Biochemist: What surface does the binder cover? The target is a thioredoxin from Prevotella sp. P3-122, and the binder is a nanobody.

Target: MALVMQAQRVEVRYFHGKQRCITCRSIEKCAKEVLDESFASWQKNKKIGMKVIDFSTEQGKPVAADHKVSFSSLFIVKIDKNGKETRTDLTRQGFQYAKRNPAEFKKIVKEEITKALK

Starting nanobody: QVQLVESGGGLVQAGGSLRLSCAASGATDRILFYTWFRQAPGKEREFVAAVPAFDDITTYLPSVKGRFTISRDNAKNTVYLQMSSLKPEDTAVYYCGGIITSGFGKASAYDYWGQGTQVTVSS

Structural biologist: It covers the target's loop from K68 to S72, a helical stretch from T91 to R100, and a patch around C21 and T23. The exposed rings of target F71 and F95 offer hydrophobic surface. Numbering is sequential along each chain, without an antibody scheme. All structures and binding effects here are computed, not measured.

Biochemist: With the start as the running best, what about S to D at position 102 and G to P at position 103, in CDR3?

Structural biologist: The modelled interface deteriorates. Binder S102 pairs backbone to backbone with target S70 and hydrogen-bonds to S73, while G103 grazes that loop. The variant has no reliable placement. Added charge or a stiffer backbone could disturb the pairing.

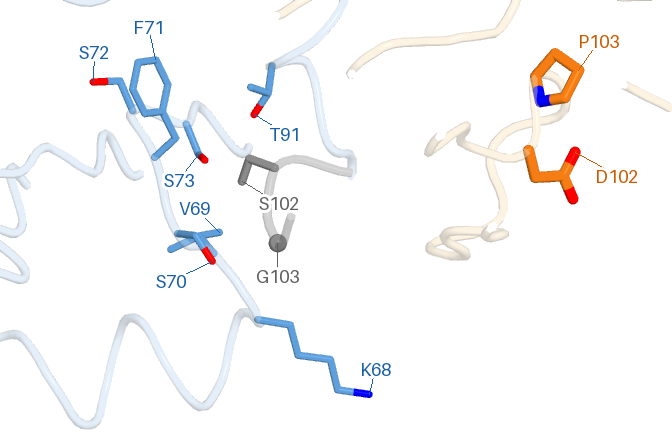
S to D at position 102 and G to P at position 103, overlaid on the earlier pose near target S70 and S73, with old side chains gray, new ones orange and target residues blue. Throughout, dashed lines are the polar contacts of just the one model drawn; only those that persist from model to model count as bonds in the text.

Biochemist: And G to D at position 105?

Structural biologist: It underperforms in silico. Binder G105 only brushes target S70, and with aspartate the pose is uncertain. So faint a contact doesn't explain the loss.

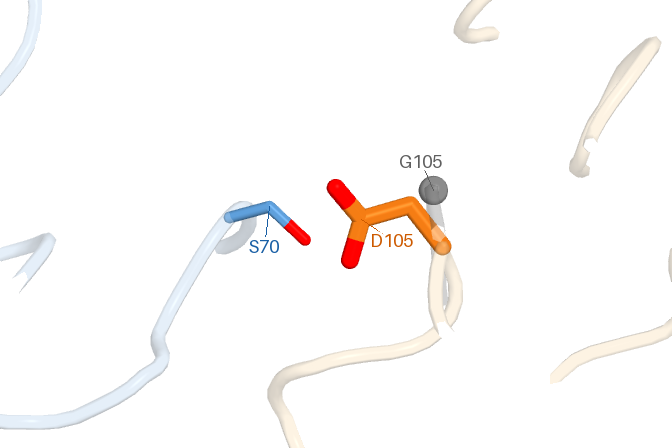
G to D at position 105, beside target S70.

Biochemist: Take L to M at position 32, in CDR1, with I to A at position 57, in CDR2.

Structural biologist: The predicted effect is negative. Binder L32 rests against target T91, R92 and F95, and I57 against C21 and F71. No dependable pose emerges. Methionine is more flexible and alanine smaller, so either might loosen the packing.

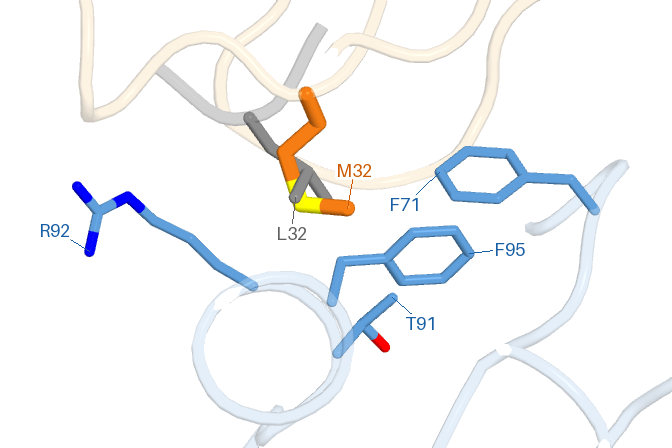
L to M at position 32, near target T91, R92 and F95.

Biochemist: What about L to S at position 32 with I to F at position 57?

Structural biologist: That pair is computed to be unfavorable, and its placement is unclear. Serine gives up hydrophobic surface against the target helix, while phenylalanine may crowd target C21 and F71. The two effects can't be separated.

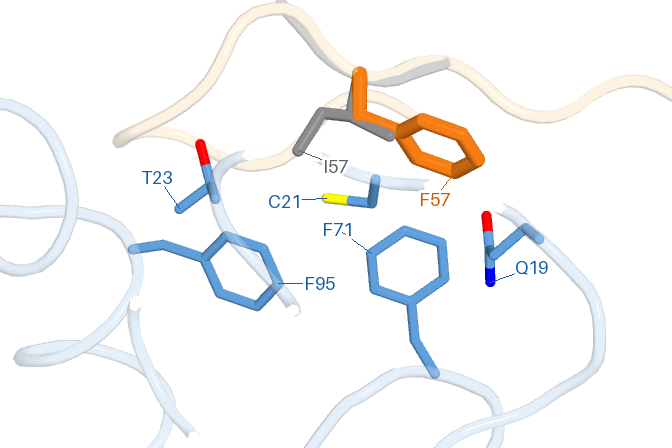
I to F at position 57, overlaid on the earlier pose near target C21 and F71.

Biochemist: How about F to Y at position 104 and G to S at position 105?

Structural biologist: The variant underperforms in silico. Binder F104 lies against target F71, with G105 skimming S70. Both mutations add a hydroxyl, but without a trustworthy pose neither can be singled out.

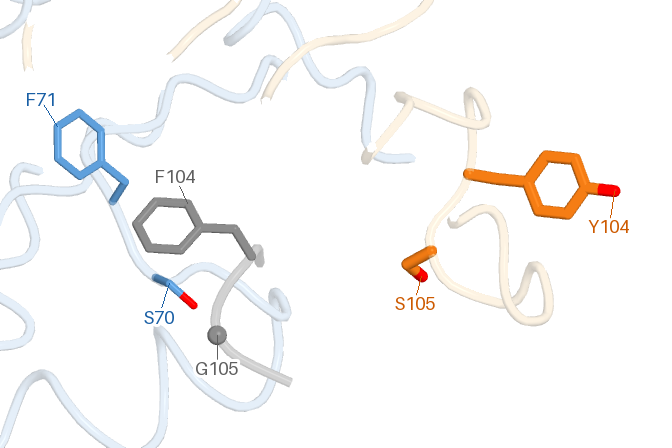
F to Y at position 104 and G to S at position 105, overlaid on the earlier pose beside target S70 and F71.

Biochemist: And I to V at position 57 alone?

Structural biologist: The predicted effect is neutral. Valine still reaches target C21 and F71, so one carbon seems dispensable. Binder F33 gains contact with target F95, and G105 a backbone hydrogen bond to S70, without net benefit. The start remains the running best.

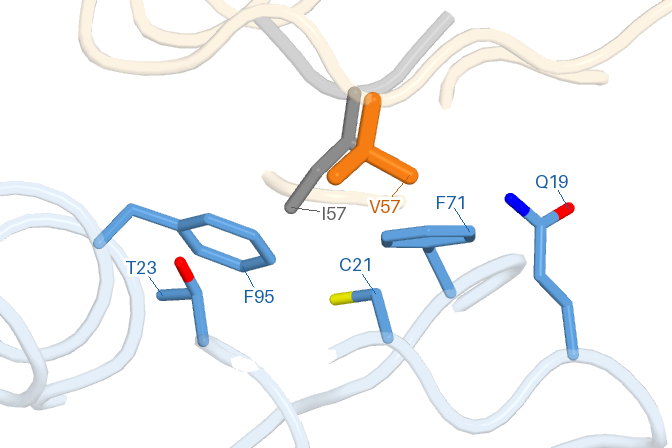
I to V at position 57, near target C21 and F71.

Biochemist: What does G to W at position 103 do?

Structural biologist: The modelled interface improves. Glycine hardly meets target K68, V69 and S70, whereas tryptophan lies against K68. Its broad ring probably covers the hydrocarbon part of that lysine. This variant becomes the running best.

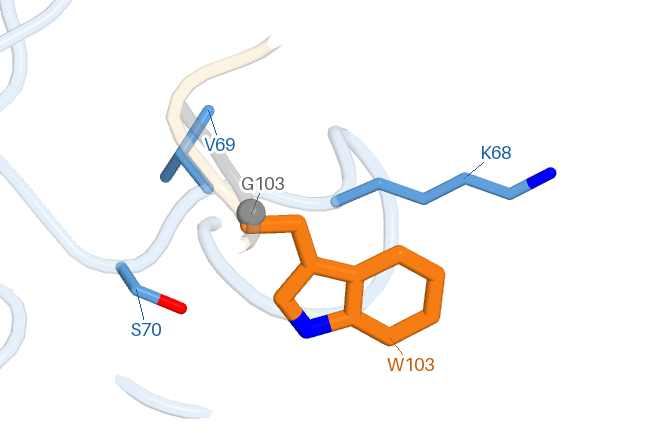
G to W at position 103, beside target K68, V69 and S70.

Biochemist: On that background, F to Q at position 33, in CDR1?

Structural biologist: The predicted effect is strongly negative. Binder F33 sits against target F71, and with glutamine the nanobody has no convincing pose. A polar amide is probably a poor substitute for a ring on this hydrophobic patch.

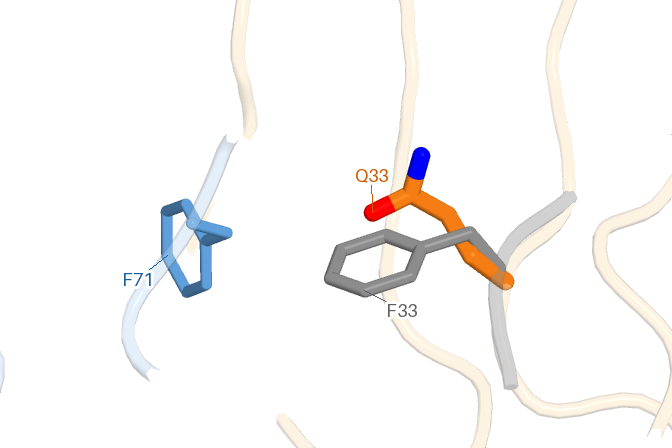
F to Q at position 33, overlaid on the earlier pose beside target F71.

Biochemist: And Y to M at position 34?

Structural biologist: The modelled interface is about as good as before. Neither residue touches the target steadily. Binder D55 gains a salt bridge to target K99 and I57 reaches F95, while L32 loses F95 and S102 loses F71. These shifts may cancel, and the mutation isn't kept.

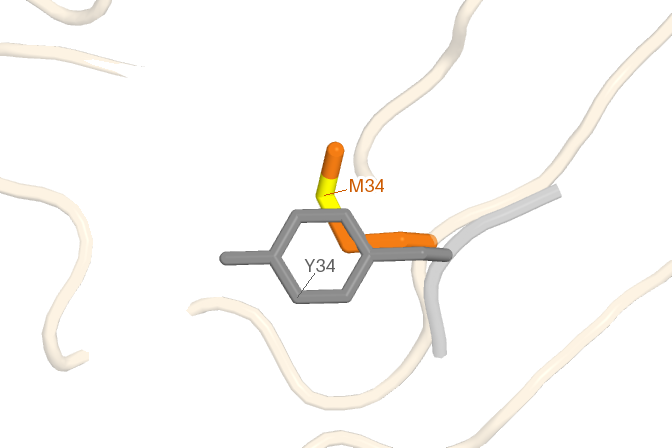
Y to M at position 34, with no target residue close enough to draw.

Biochemist: What about F to Y at position 54 with I to L at position 57?

Structural biologist: They perform about level with the running best in silico. Tyrosine keeps the contacts with target F95 and Q96 but loses a backbone hydrogen bond to R100. Leucine keeps target C21 and F71 and adds Q19. Binder P52 and D55 also gain contacts, yet these conservative swaps bring no net gain, and neither is carried forward.

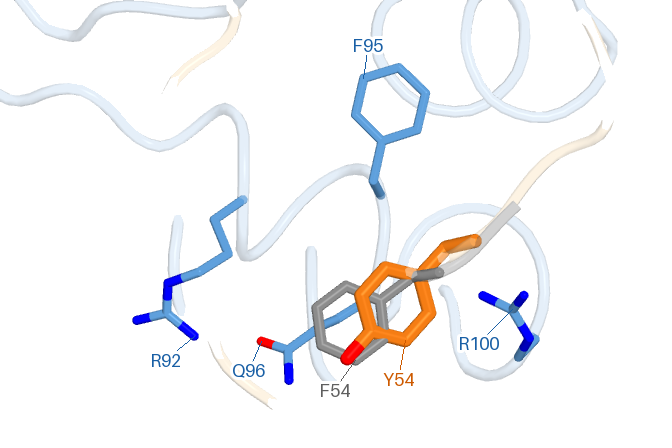
F to Y at position 54, near target F95, Q96 and R100.

Biochemist: And S to N at position 102?

Structural biologist: The modelled interface deteriorates sharply, leaving no credible pose. In the running best, binder S102 hydrogen-bonds to target S70 and S73 and touches F71. Both asparagine and the earlier aspartate are larger, which suggests a snug site suited to a small hydroxyl side chain.

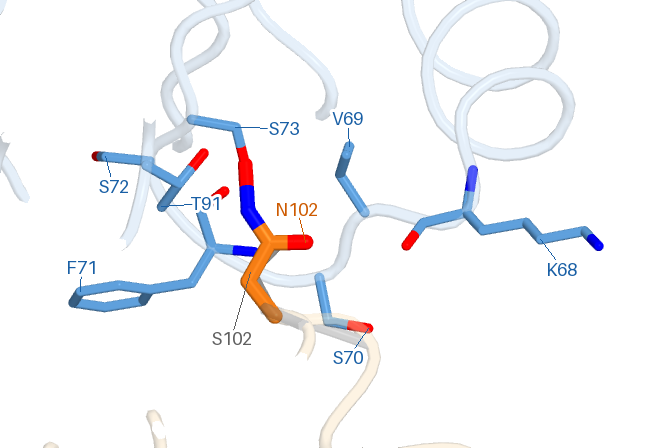
S to N at position 102, near target S70, F71 and S73.

Biochemist: Consider F to I at position 54 with D to P at position 55.

Structural biologist: Together they are computed to be unfavorable. They remove the binder's ring from target F95 and Q96, and the carboxylate that can accept a hydrogen bond from T23. Proline also constrains the backbone. Any of these could explain why the pose becomes doubtful.

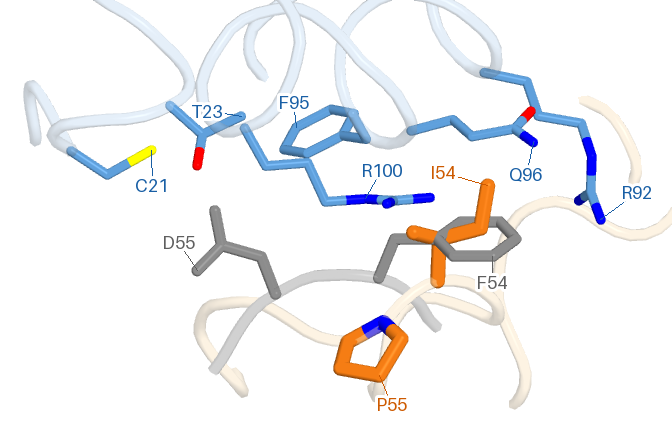
F to I at position 54 and D to P at position 55, near target T23, F95 and Q96.

Biochemist: What of D to F at position 55 with F to T at position 104?

Structural biologist: That variant underperforms badly in silico and has no settled placement. Phenylalanine's side chain can't hydrogen-bond to target T23, and threonine offers little to replace the binder ring against target S70 and F71. Both losses may matter.

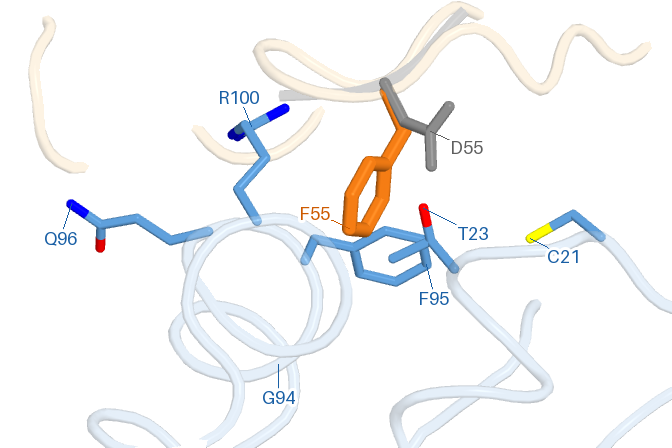
D to F at position 55, overlaid on the earlier pose near target C21, T23 and R100.

Biochemist: And P to N at position 52 with F to Y at position 54?

Structural biologist: The predicted effect is strongly positive. Binder P52 has no lasting contact, but N52 meets target F95. Y54 lies across target R92, F95 and Q96, adding R92, though the backbone bond to R100 is absent here. Binder S102 gains a hydrogen bond to the target's S70 backbone. Replacing proline may let CDR2 settle against the helix, but neither mutation appears alone. Both enter the running best.

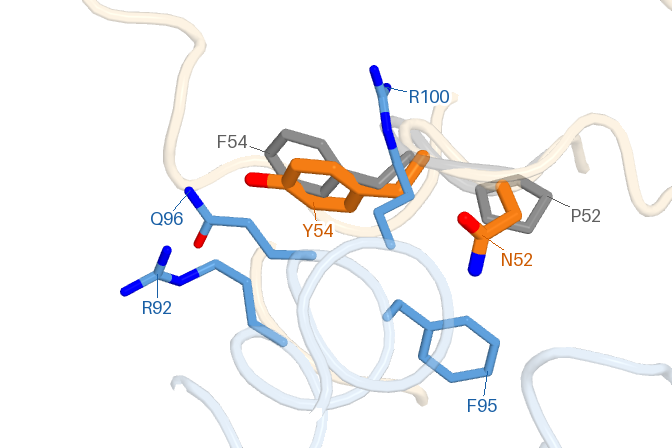
P to N at position 52 and F to Y at position 54, near target R92, F95 and Q96.

Biochemist: From there, Y to W at position 54 with T to E at position 101?

Structural biologist: This is computed to be highly unfavorable, with no reliable pose. Tryptophan may be too bulky for tyrosine's place on the target helix. Binder T101 just grazes target D89, so glutamate could also bring two negative charges together.

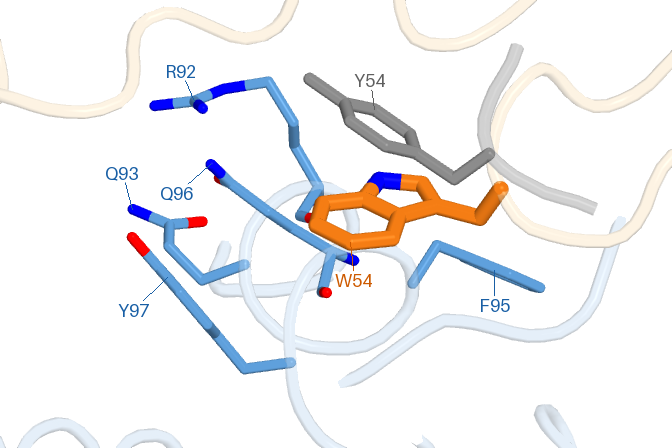
Y to W at position 54, overlaid on the earlier pose near target R92, F95 and Q96.

Biochemist: How about R to K at position 30, in CDR1, with G to D at position 105?

Structural biologist: The pair outperforms the running best in silico and replaces it. Binder R30 touches target R92 with their positive charges close together; lysine keeps the contact without that close approach. D105 hydrogen-bonds to target S70 and W103 gains V69, though S102 loses a backbone hydrogen bond to S70. Since D105 alone is unfavorable in the starting design, either K30 supplies the gain or the altered background now suits aspartate.

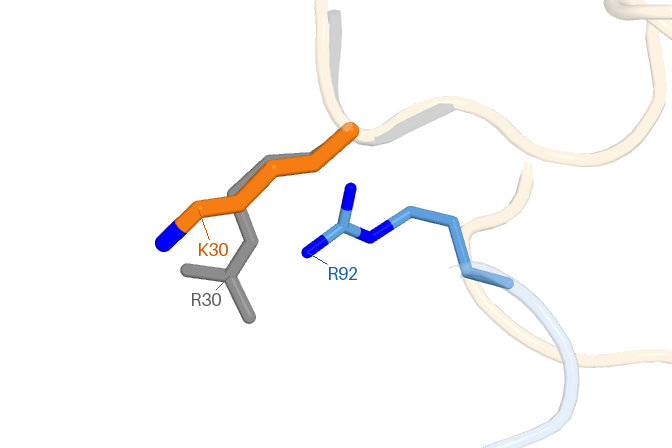
R to K at position 30, beside target R92.

Biochemist: And F to Y at position 104 by itself?

Structural biologist: The predicted effect is negligible. Tyrosine keeps target F71 and adds S70, while binder L32 loses R92. The hydroxyl seems tolerated in this background, but F104 stays.

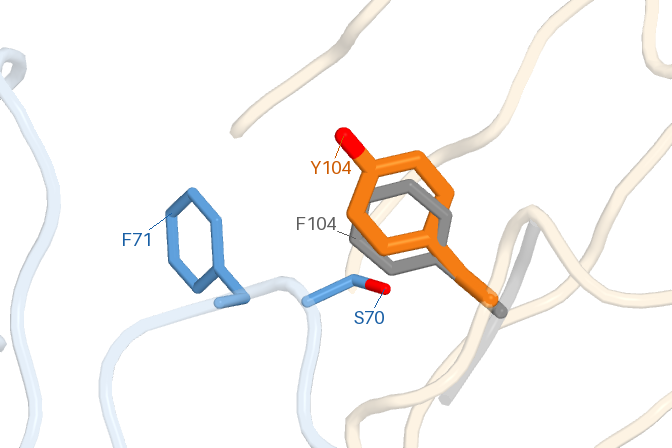
F to Y at position 104, beside target S70 and F71.

Biochemist: Which design is best overall?

Structural biologist: The one carrying K30, N52, Y54, W103 and D105. It far outperforms the start in silico, with a confidently modelled interface.

Its sequence: QVQLVESGGGLVQAGGSLRLSCAASGATDKILFYTWFRQAPGKEREFVAAVNAYDDITTYLPSVKGRFTISRDNAKNTVYLQMSSLKPEDTAVYYCGGIITSWFDKASAYDYWGQGTQVTVSS

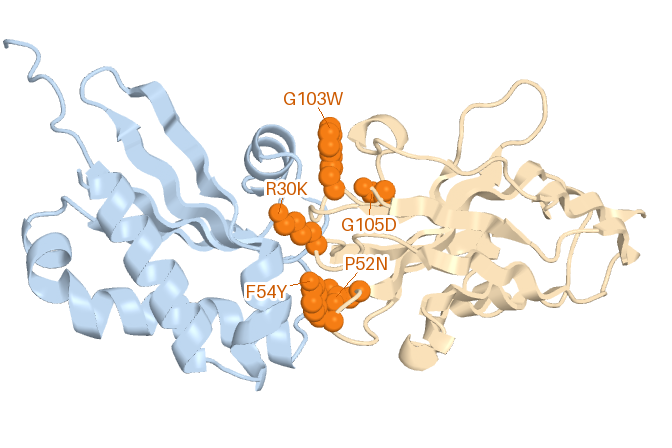
The final complex, with the target pale blue, the binder pale orange and side chains that differ from the start as orange spheres.

Biochemist: So what does this target want from a binder?

Structural biologist: The predictions favor hydrophobic cover for target F71, from an aromatic F33, phenylalanine or tyrosine at 104, and a branched aliphatic residue at 57. Against the helix around target F95, they favor L32 and the N52 and Y54 pair, with D55 hydrogen-bonding to target T23 and forming a salt bridge with R100. Along the target loop, they favor a small S102 bonding to S70 and S73, and a broad W103 over K68 and V69. K30 and D105 are supported only together.

They argue against glutamine at binder position 33 and asparagine at 102. Less certainly, since the evidence comes from paired mutations, avoid replacing L32 or D55, removing the ring at 54 or 104, putting tryptophan at 54, or placing an acid beside target D89.